The target is a bacterial HEPN domain-containing protein: MNEEAVSIWIRRAENDLKIGKDELGTEDPATDAVCFHMQQCVEKYLKAFLVFHGKEFPHSHDIALLVSLCPNIDPEFARLTEWGVDALTDYSVEEAKRAVELAEEVRGFVRKKLAQGGFALP

The starting nanobody, numbered sequentially along the chain, is: QVQLQESGGGLVQAGGSLRLSCAASGSISSISTMGWYRQAPGKEREFVAGIDSDGNTVYADSVKGRFTISRDNAKNTVYLQMNSLKPEDTAVYYCAVYQKRLVGGRVLPLFFRLYWGQGTQVTVSS

Co-folded model of the target and the binder:
Amino acid sequence: MNEEAVSIWIRRAENDLKIGKDELGTEDPATDAVCFHMQQCVEKYLKAFLVFHGKEFPHSHDIALLVSLCPNIDPEFARLTEWGVDALTDYSVEEAKRAVELAEEVRGFVRKKLAQGGFALP
Amino acid sequence: QVQLQESGGGLVQAGGSLRLSCAASGSISSISTMGWYRQAPGKEREFVAGIDSDGNTVYADSVKGRFTISRDNAKNTVYLQMNSLKPEDTAVYYCAVYQKRLVGGRVLPLFFRLYWGQGTQVTVSS
């Protein structure tokens, strides 16, 4: 268990979550920036999960590649591979809100699994 | 819409080799990660191997060192070279393709569409 590395990924993910949620709450949000930071948040939480389980992962920003290994570690992750079914056509405020919802779902799920595995969440 | 055509499955003796291919066609812009899953009778589908557009790979522990994933980006085709096959590798193998959304030349948002092939049977006899 590499608790320091897991903590670093989580802290970085939390920074991305904060930045995106703060921007979404402004009067004229940069919705593309919100979506970018939610993608970064999700990526970092998935990397935290993989590191916690001692898995090597490539230097990849492709969430699909990172998510694909997770269900073999914990089958409940299979529902995350079903994301992205709905088609969105632009960077609307609705798309940005949806991105925050998905990032928070991943956050909640990963934090639950880390706690169940004995990791002391910050 | 993305159409996937798998080939290369069949019956092989334990210790043998097979090479699976999967060609993507149709609306193939923004395809990023391509991969292989398998489903044995009475079991849930499991991830086997994946490769992103930059060539980064991930393997399930059960196949690491025996299987090799590769892709030809010009042909939008992913391959799975399966060596040292065991009876427990017997399954239907499914090609999977993830398509990312591009807006204004940027990769956003978190959403991707996952497309599945029809599956190809691999049977490894003792």
């Amino acid at each position: 268990m590499n608790e320091e590395a897991v903590s670093i990924w989580i802290r970085r993910a939390e920074n991305d979550l904060k930045i995106g949620k703060d921007e979404l709450g402004t009067e004229d949000p940069a919705t593309d920036a919100v979506c970018f930071h939610m993608q970064q948040c999700v990526e970092k939480y998935l990397k935290a999960f993989l590191v916690f389980h001692g898995k090597e992962f490539p230097h990849s920003h492709d969430i699909a590649l990172l998510v694909s290994l997770c269900p073999n570690i914990d089958p409940e992750f299979a529902r995350l591979t079903e994301w992205g079914v709905d088609a969105l056509t632009d960077y609307s405020v609705e798309e940005a809100k949806r991105a925050v919802e998905l990032a928070e779902e991943v956050r909640g799920f990963v934090r639950k699994k880390l706690a169940q595995g004995g990791f002391a969440l910050p | 819409q993305v159409q996937l055509q798998e080939s290369g499955g069949g019956l092989v003796q334990a210790g043998g080799s097979l090479r699976l291919s999967c060609a993507a066609s149709g609306s193939i812009s923004s395809i990023s990660t391509m991969g292989w899953y398998r489903q044995a009778p009475g079991k849930e589908r499991e991830f086997v191997a994946g490769i992103d557009s930059d060539g980064n790979t991930v393997y399930a522990d059960s196949v690491k060192g025996r299987f090799t994933i590769s892709r030809d980006n010009a042909k939008n085709t992913v391959y799975l070279q399966m060596n040292s096959l065991k009876p427990e590798d017997t399954a239907v193998y499914y090609c999977a393709v993830y398509q990312k959304r591009l807006v204004g030349g940027r990769v956003l948002p978190l959403f991707f569409r996952l497309y599945w092939g029809q599956g190809t049977q691999v049977t490894v006899s003792s």

All structures and binding effects here come from computation, not from experiment.

## Design 1: P109T/L114M

Both mutations are in the binder's CDR3, where Pro109 only grazes the target's Gln39 and Leu114 its Thr81. The pair is predicted to strengthen binding and becomes the parent.

Thr109 hydrogen-bonds through its backbone to target Gln39, bonds to the backbone of His61 and Ile63, and rests against Asp62 and Ile63. Met114 stays peripheral. Threonine offers a backbone NH and a hydroxyl that proline lacks, a plausible source of the gain, though neither mutation is tested alone.

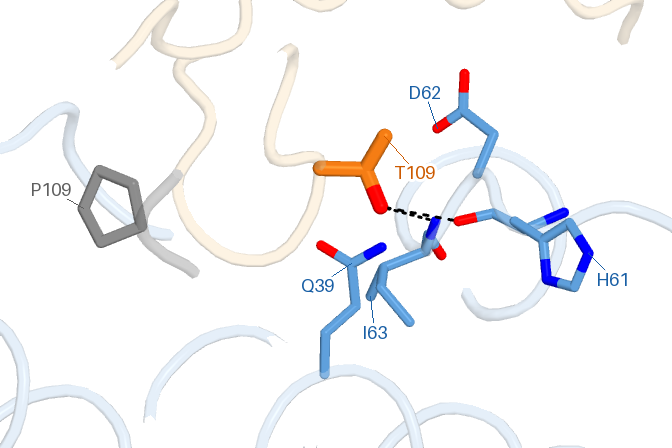
P109T near target Gln39, His61, Asp62 and Ile63, with the old side chain gray (laid onto the new pose), the new one orange and target residues blue. Each close-up shows one of several predicted models, with close polar atoms joined by dashes; only those that persist from model to model count as bonds in the text.

## Design 2: F111P

Phe111, in CDR3, lies against the target's helical residues Arg98, Ala99 and Leu102. Proline here gives a predicted loss, so the parent stays.

Pro111 touches target Leu88 and Arg98 but misses Ala99 and Leu102. Far along the chain, binder Phe47 also loses its contacts with target Leu69 and Asn72. The small ring probably cannot cover the surface that phenylalanine does.

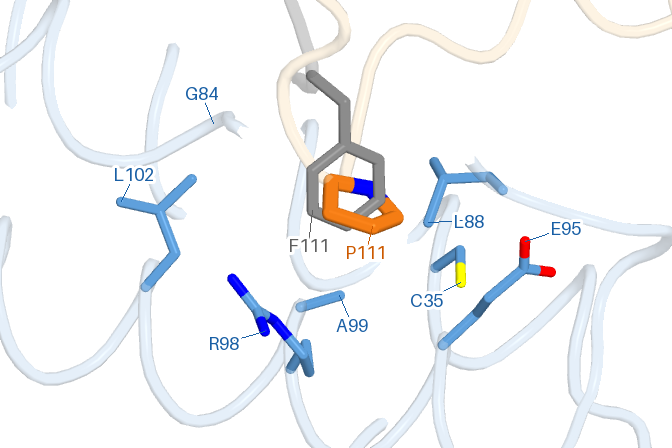
F111P with target Cys35, Gly84, Leu88, Glu95, Arg98, Ala99 and Leu102.

## Design 3: D52N

In CDR2, Asp52 hydrogen-bonds to target Ser60 and sits against Asp62 and Leu65. The amide version is a poorer predicted binder and is dropped.

Asn52 keeps only the Leu65 contact, and binder Ser32 loses its hydrogen bond to target Asp62. Removing a negative charge beside another aspartate might look helpful, but Asp52 seems to support the surrounding polar network.

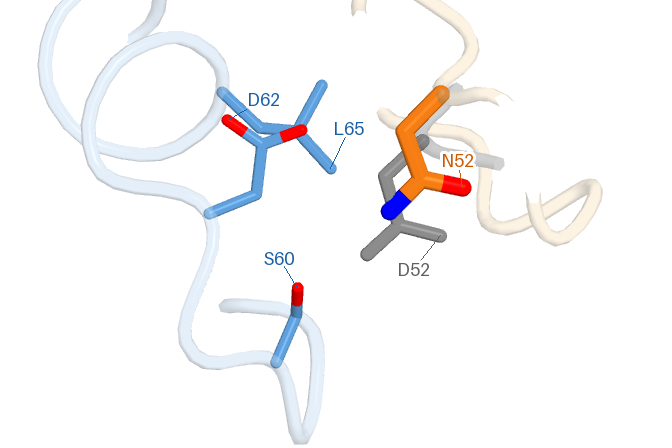
D52N with target Ser60, Asp62 and Leu65.

## Design 4: V58T/F112L

Val58 in CDR2 contacts target Pro58, Leu65 and Leu69, while Phe112 in CDR3 covers Ile63, Ala64, Thr81 and Trp83. Together the mutations are predicted to weaken binding, and neither is kept.

Thr58 retains the two leucines but loses the proline. Leu112 only skims target Gly84, Val85 and Asp86. Either could be costly, since one puts a hydroxyl on a hydrophobic patch and the other removes a well-seated aromatic ring.

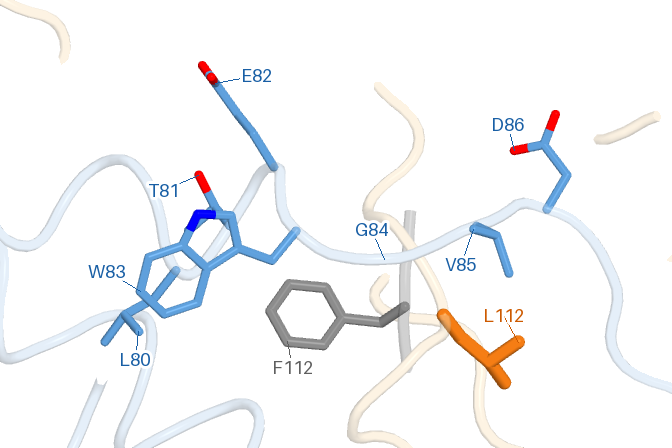
F112L with the target stretch from Leu80 to Asp86.

## Design 5: D52Q/T109Q

Binder Asp52 bonds to target Ser60, and Thr109 to Gln39 and the backbone of His61 and Ile63. With glutamine at both positions there is a predicted loss, and the parent stands.

Both glutamines preserve those bonds, and Gln52 adds one to target Asp62, so their own contacts do not explain the result. As with D52N, however, binder Ser32 lets go of target Asp62 and binder Asn56 of Ser60, which suggests a disturbed neighborhood.

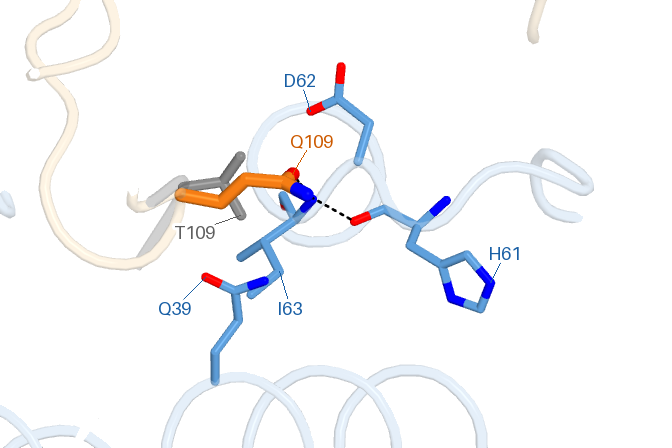
T109Q with target Gln39, His61, Asp62 and Ile63.

## Design 6: G50R

Gly50 in CDR2 makes only marginal contact with target Leu65. Arginine produces a large predicted loss and is discarded.

No reliable pose emerges, so there are no new contacts to interpret. Most likely a long, charged side chain does not fit where the binder closes over the target's leucine.

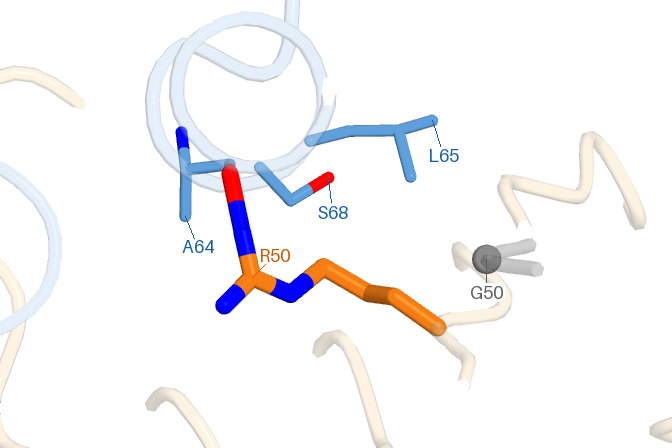
G50R with target Ala64, Leu65 and Ser68.

## Design 7: F111I

This mutation replaces the CDR3 ring that meets target Arg98, Ala99 and Leu102 with a branched aliphatic group. It is predicted to weaken binding, so Phe111 remains.

Ile111 touches only target Leu88, and binder Thr109 loses its hold on Asp62 and Ile63. Taken with the proline result, this suggests that the site needs the reach and flat face of a ring like phenylalanine's.

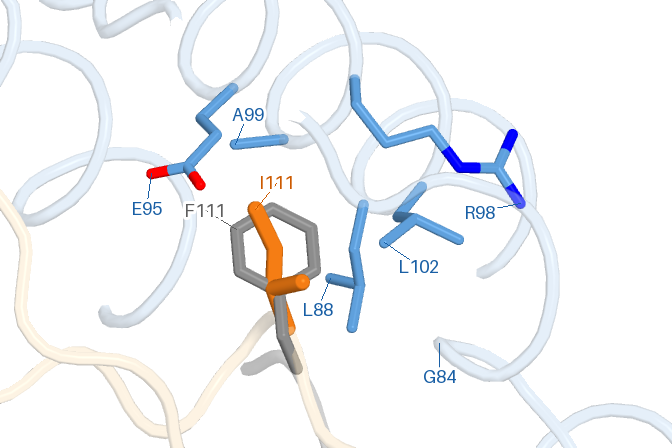
F111I with target Gly84, Leu88, Glu95, Arg98, Ala99 and Leu102.

## Design 8: V58L

Binder Val58 sits on the patch formed by target Pro58, Leu65 and Leu69. Leucine makes a better predicted binder, and this design is the new parent.

Leu58 contacts target Leu65, Leu66 and Leu69, while binder Tyr37 and Tyr98 gain hydrogen bonds to Ser68. The longer nonpolar side chain probably fills this leucine-rich surface better, consistent with the poorer showing of the design containing Thr58.

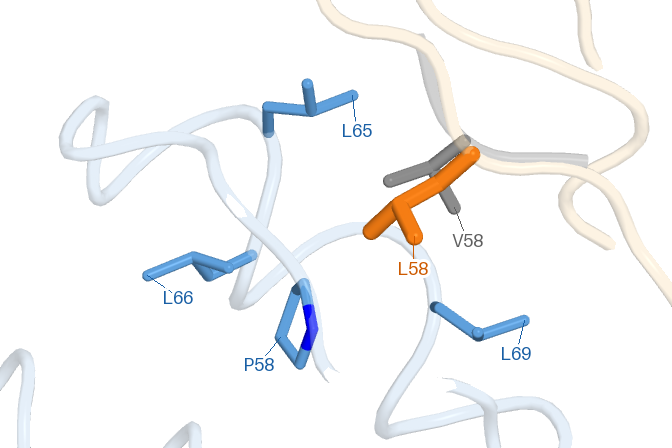
V58L with target Pro58, Leu65, Leu66 and Leu69.

## Design 9: T33I/L108I

Thr33 in CDR1 hydrogen-bonds to target Asp62 and touches Leu65, and Leu108 in CDR3 leans on Tyr91. The double mutant shows a predicted loss and is set aside.

Ile33 still touches Asp62 and Leu65 but has no hydroxyl to offer the carboxylate. Ile108 shifts to target Cys35 and Phe36. The missing hydrogen bond is a reasonable suspect, although the two effects cannot be separated.

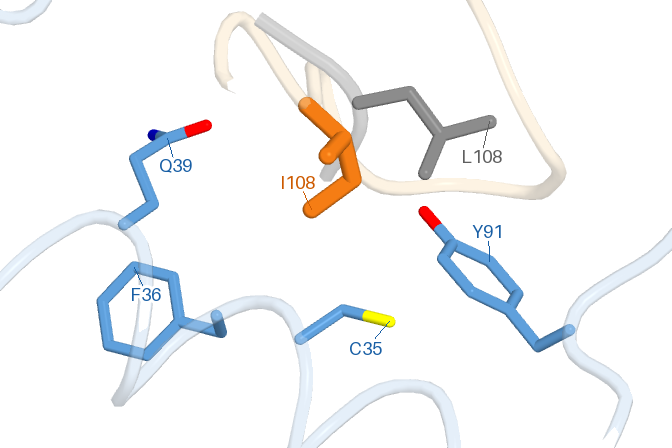
L108I with target Cys35, Phe36, Gln39 and Tyr91.

## Design 10: Y59V/L110I

Tyr59 in CDR2 just brushes target Leu69, whereas Leu110 in CDR3 nestles among Met38, Gln39, Val42, Ile63, Ala99 and Leu102. Predicted binding is about the same, and the parent is retained.

Val59 has no lasting target contact. Ile110 gives up Val42 and Leu102 but keeps the rest and has a backbone hydrogen bond to Gln39. This pocket apparently tolerates a similarly sized hydrophobe.

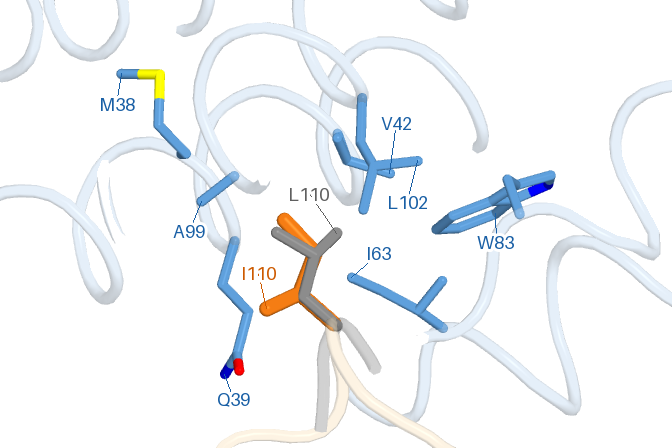
L110I with target Met38, Gln39, Val42, Ile63, Trp83, Ala99 and Leu102.

## Design 11: T33S

Binder Thr33 offers its hydroxyl to target Asp62 and also touches Leu65. Serine leaves predicted binding essentially unchanged and is not adopted.

Ser33 loses the Leu65 contact but bonds to Asp62 through both side chain and backbone. Alongside the Ile33 design, this suggests that the hydroxyl matters more than the methyl group.

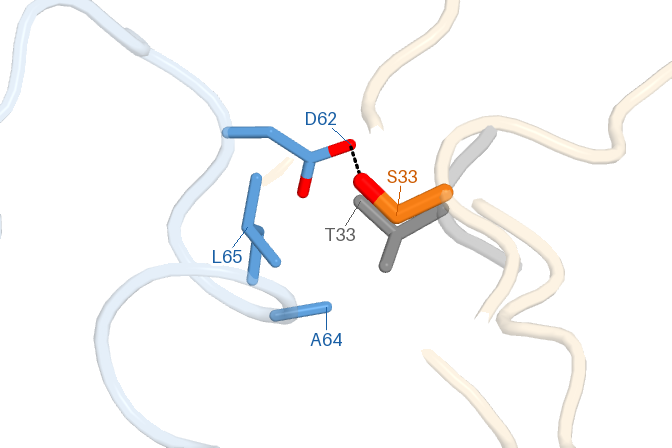
T33S with target Asp62, Ala64 and Leu65.

## Design 12: R113K

Arg113 in CDR3 makes glancing contact with target Gly84 and Val85. The swap is predicted to be roughly neutral, so arginine stays.

Lys113 makes no consistent contact with the target. Keeping the charge at such a peripheral position probably leaves little to change.

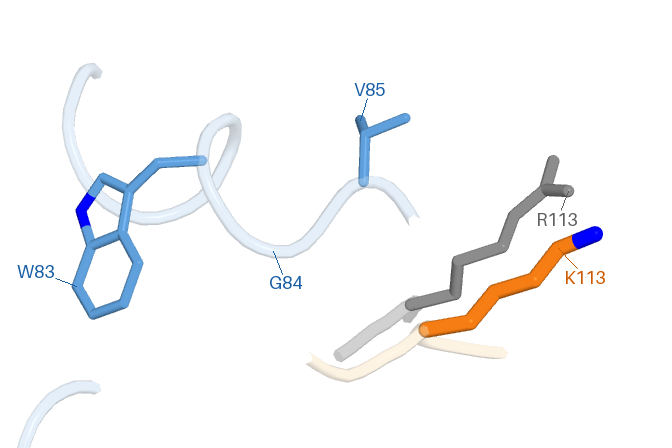
R113K with target Trp83, Gly84 and Val85.

## Design 13: Y59L

Binder Tyr59, at the fringe of target Leu69, is now mutated alone. There is no clear predicted gain or loss, and the parent carries on.

Leu59 brushes Leu69 just as lightly. With valine also tolerated, this side chain appears to contribute little to the interface.

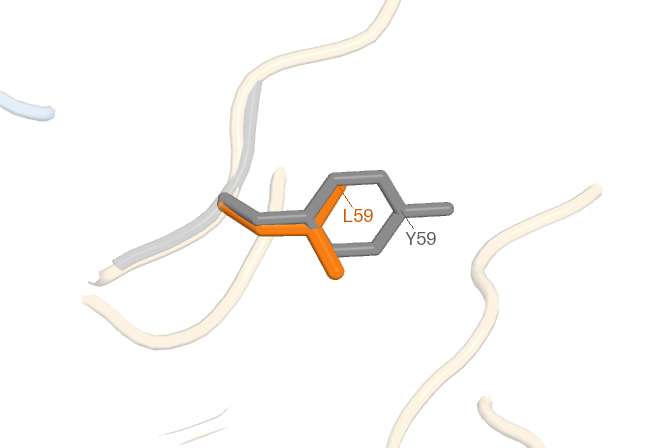
Y59L, with no target residue close enough to be drawn.

## Design 14: L108Q

Binder Leu108 rests on the ring of target Tyr91. Glutamine gives a comparable predicted binder and is not carried forward.

Gln108 instead hydrogen-bonds to target Glu95, while binder Val103 loses contact with Asp90 and Tyr91, and Thr109 loses its backbone bond to Gln39. The new polar contact may simply offset what is given up.

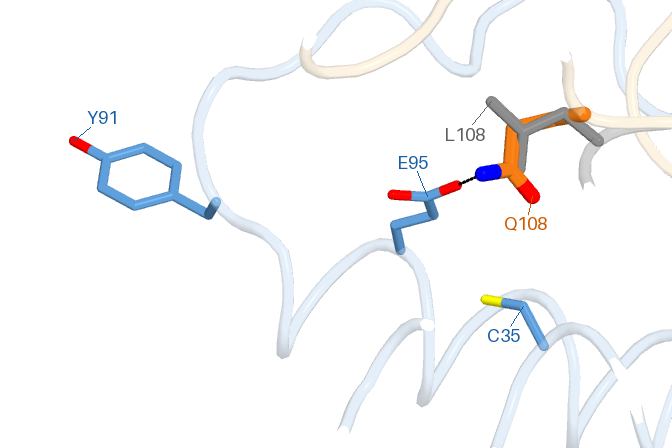
L108Q with target Cys35, Tyr91 and Glu95.

## Design 15: Y98K/T109I

In CDR3, Tyr98 lies against target Ala64 and hydrogen-bonds to Ser68, while Thr109 has a backbone bond to Gln39. This combination is predicted to weaken binding sharply and is rejected.

Lys98 keeps both partners and adds a bond to the backbone of Ala64. Ile109 merely touches Gln39, and binder Ser32 loses its bond to target Asp62. A charge beside the target helix or the absent hydroxyl at 109 could be responsible, but the contacts do not fully explain so large a drop.

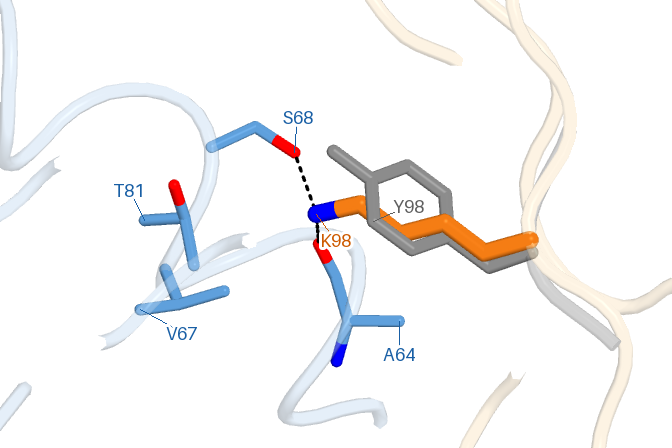
Y98K with target Ala64, Val67, Ser68 and Thr81.

## Design 16: Y98S

Binder Tyr98, with its contacts to target Ala64 and Ser68, is cut back to a small polar residue. The result is a predicted gain, and it becomes the parent.

Ser98 itself scarcely reaches target Asp62 and Ala64. However, binder Asn56 gains a hydrogen bond to the backbone of target His59, and Phe112 regains contact with Ile63. Removing bulk may let the neighboring loops settle more closely, outweighing the lost Ser68 bond.

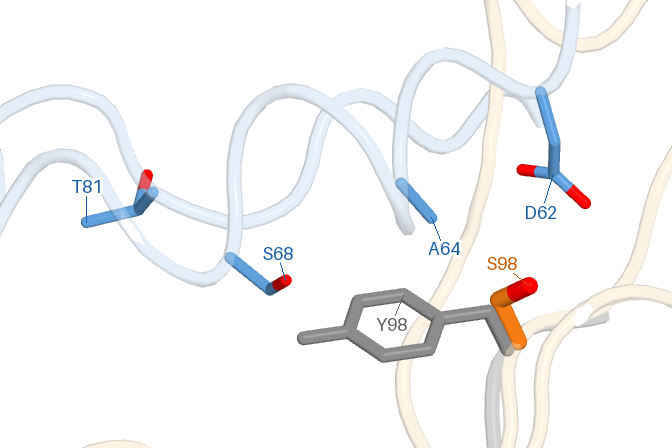
Y98S with target Asp62, Ala64, Ser68 and Thr81.

## Design 17: S98I/M114D

Binder Ser98 only lightly touches target Asp62 and Ala64, and Met114 has no persistent contact. Mutating both yields a poorer predicted binder, leaving the parent in place.

Ile98 presses against target Ala64, while Asp114 makes no stable contact. Binder Asn56 loses its bond to the backbone of target His59. That fits the idea that bulk at 98 gets in the way, though the added negative charge may also contribute.

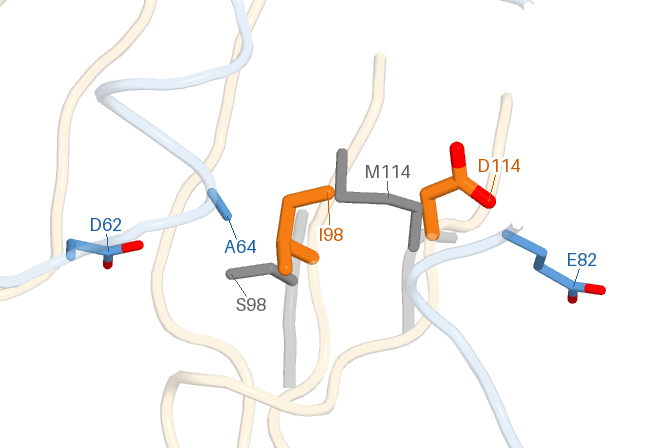
S98I/M114D with target Asp62, Ala64 and Glu82.

## What the predictions favor

The best overall is design 16, which carries V58L/Y98S/P109T/L114M and is a far better predicted binder than the start, with a confidently modelled interface.

Its sequence is: QVQLQESGGGLVQAGGSLRLSCAASGSISSISTMGWYRQAPGKEREFVAGIDSDGNTLYADSVKGRFTISRDNAKNTVYLQMNSLKPEDTAVYYCAVSQKRLVGGRVLTLFFRMYWGQGTQVTVSS

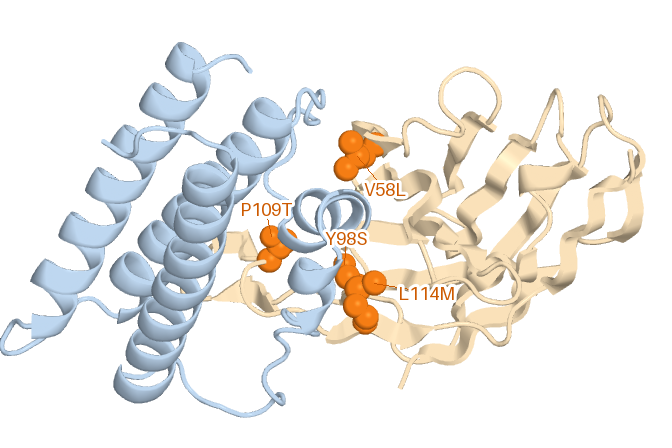
The whole final complex, with the target pale blue, the binder pale orange and side chains that differ from the start as orange spheres.

The predictions favor hydrophobic anchors of the right size. In CDR3, leucine or a similar residue at 110 fills the pocket around target Met38, Gln39 and Ala99. Phe111 covers target Arg98 and Ala99, and Phe112 covers Ile63, Ala64 and Trp83. On the other side, binder Leu58 suits the patch around target Leu65 and Leu69, with framework Phe47 alongside.

The target loop from His59 to Asp62 calls for short polar partners: Ser32, a hydroxyl at 33, Asp52, Asn56 and Thr109 on the binder. Salt bridges from binder Asp61 to target Lys55 and from Arg101 to Glu95 also appear, though their importance is untested.

Binder position 98 does best small, while 59, 108 and 113 tolerate some change. The predictions argue against arginine at 50, smaller side chains at 111 and amides in place of Asp52. On the weaker evidence of paired mutations, they also discourage replacing the hydroxyl residues at 33 or 109 with isoleucine, or giving up the ring at 112.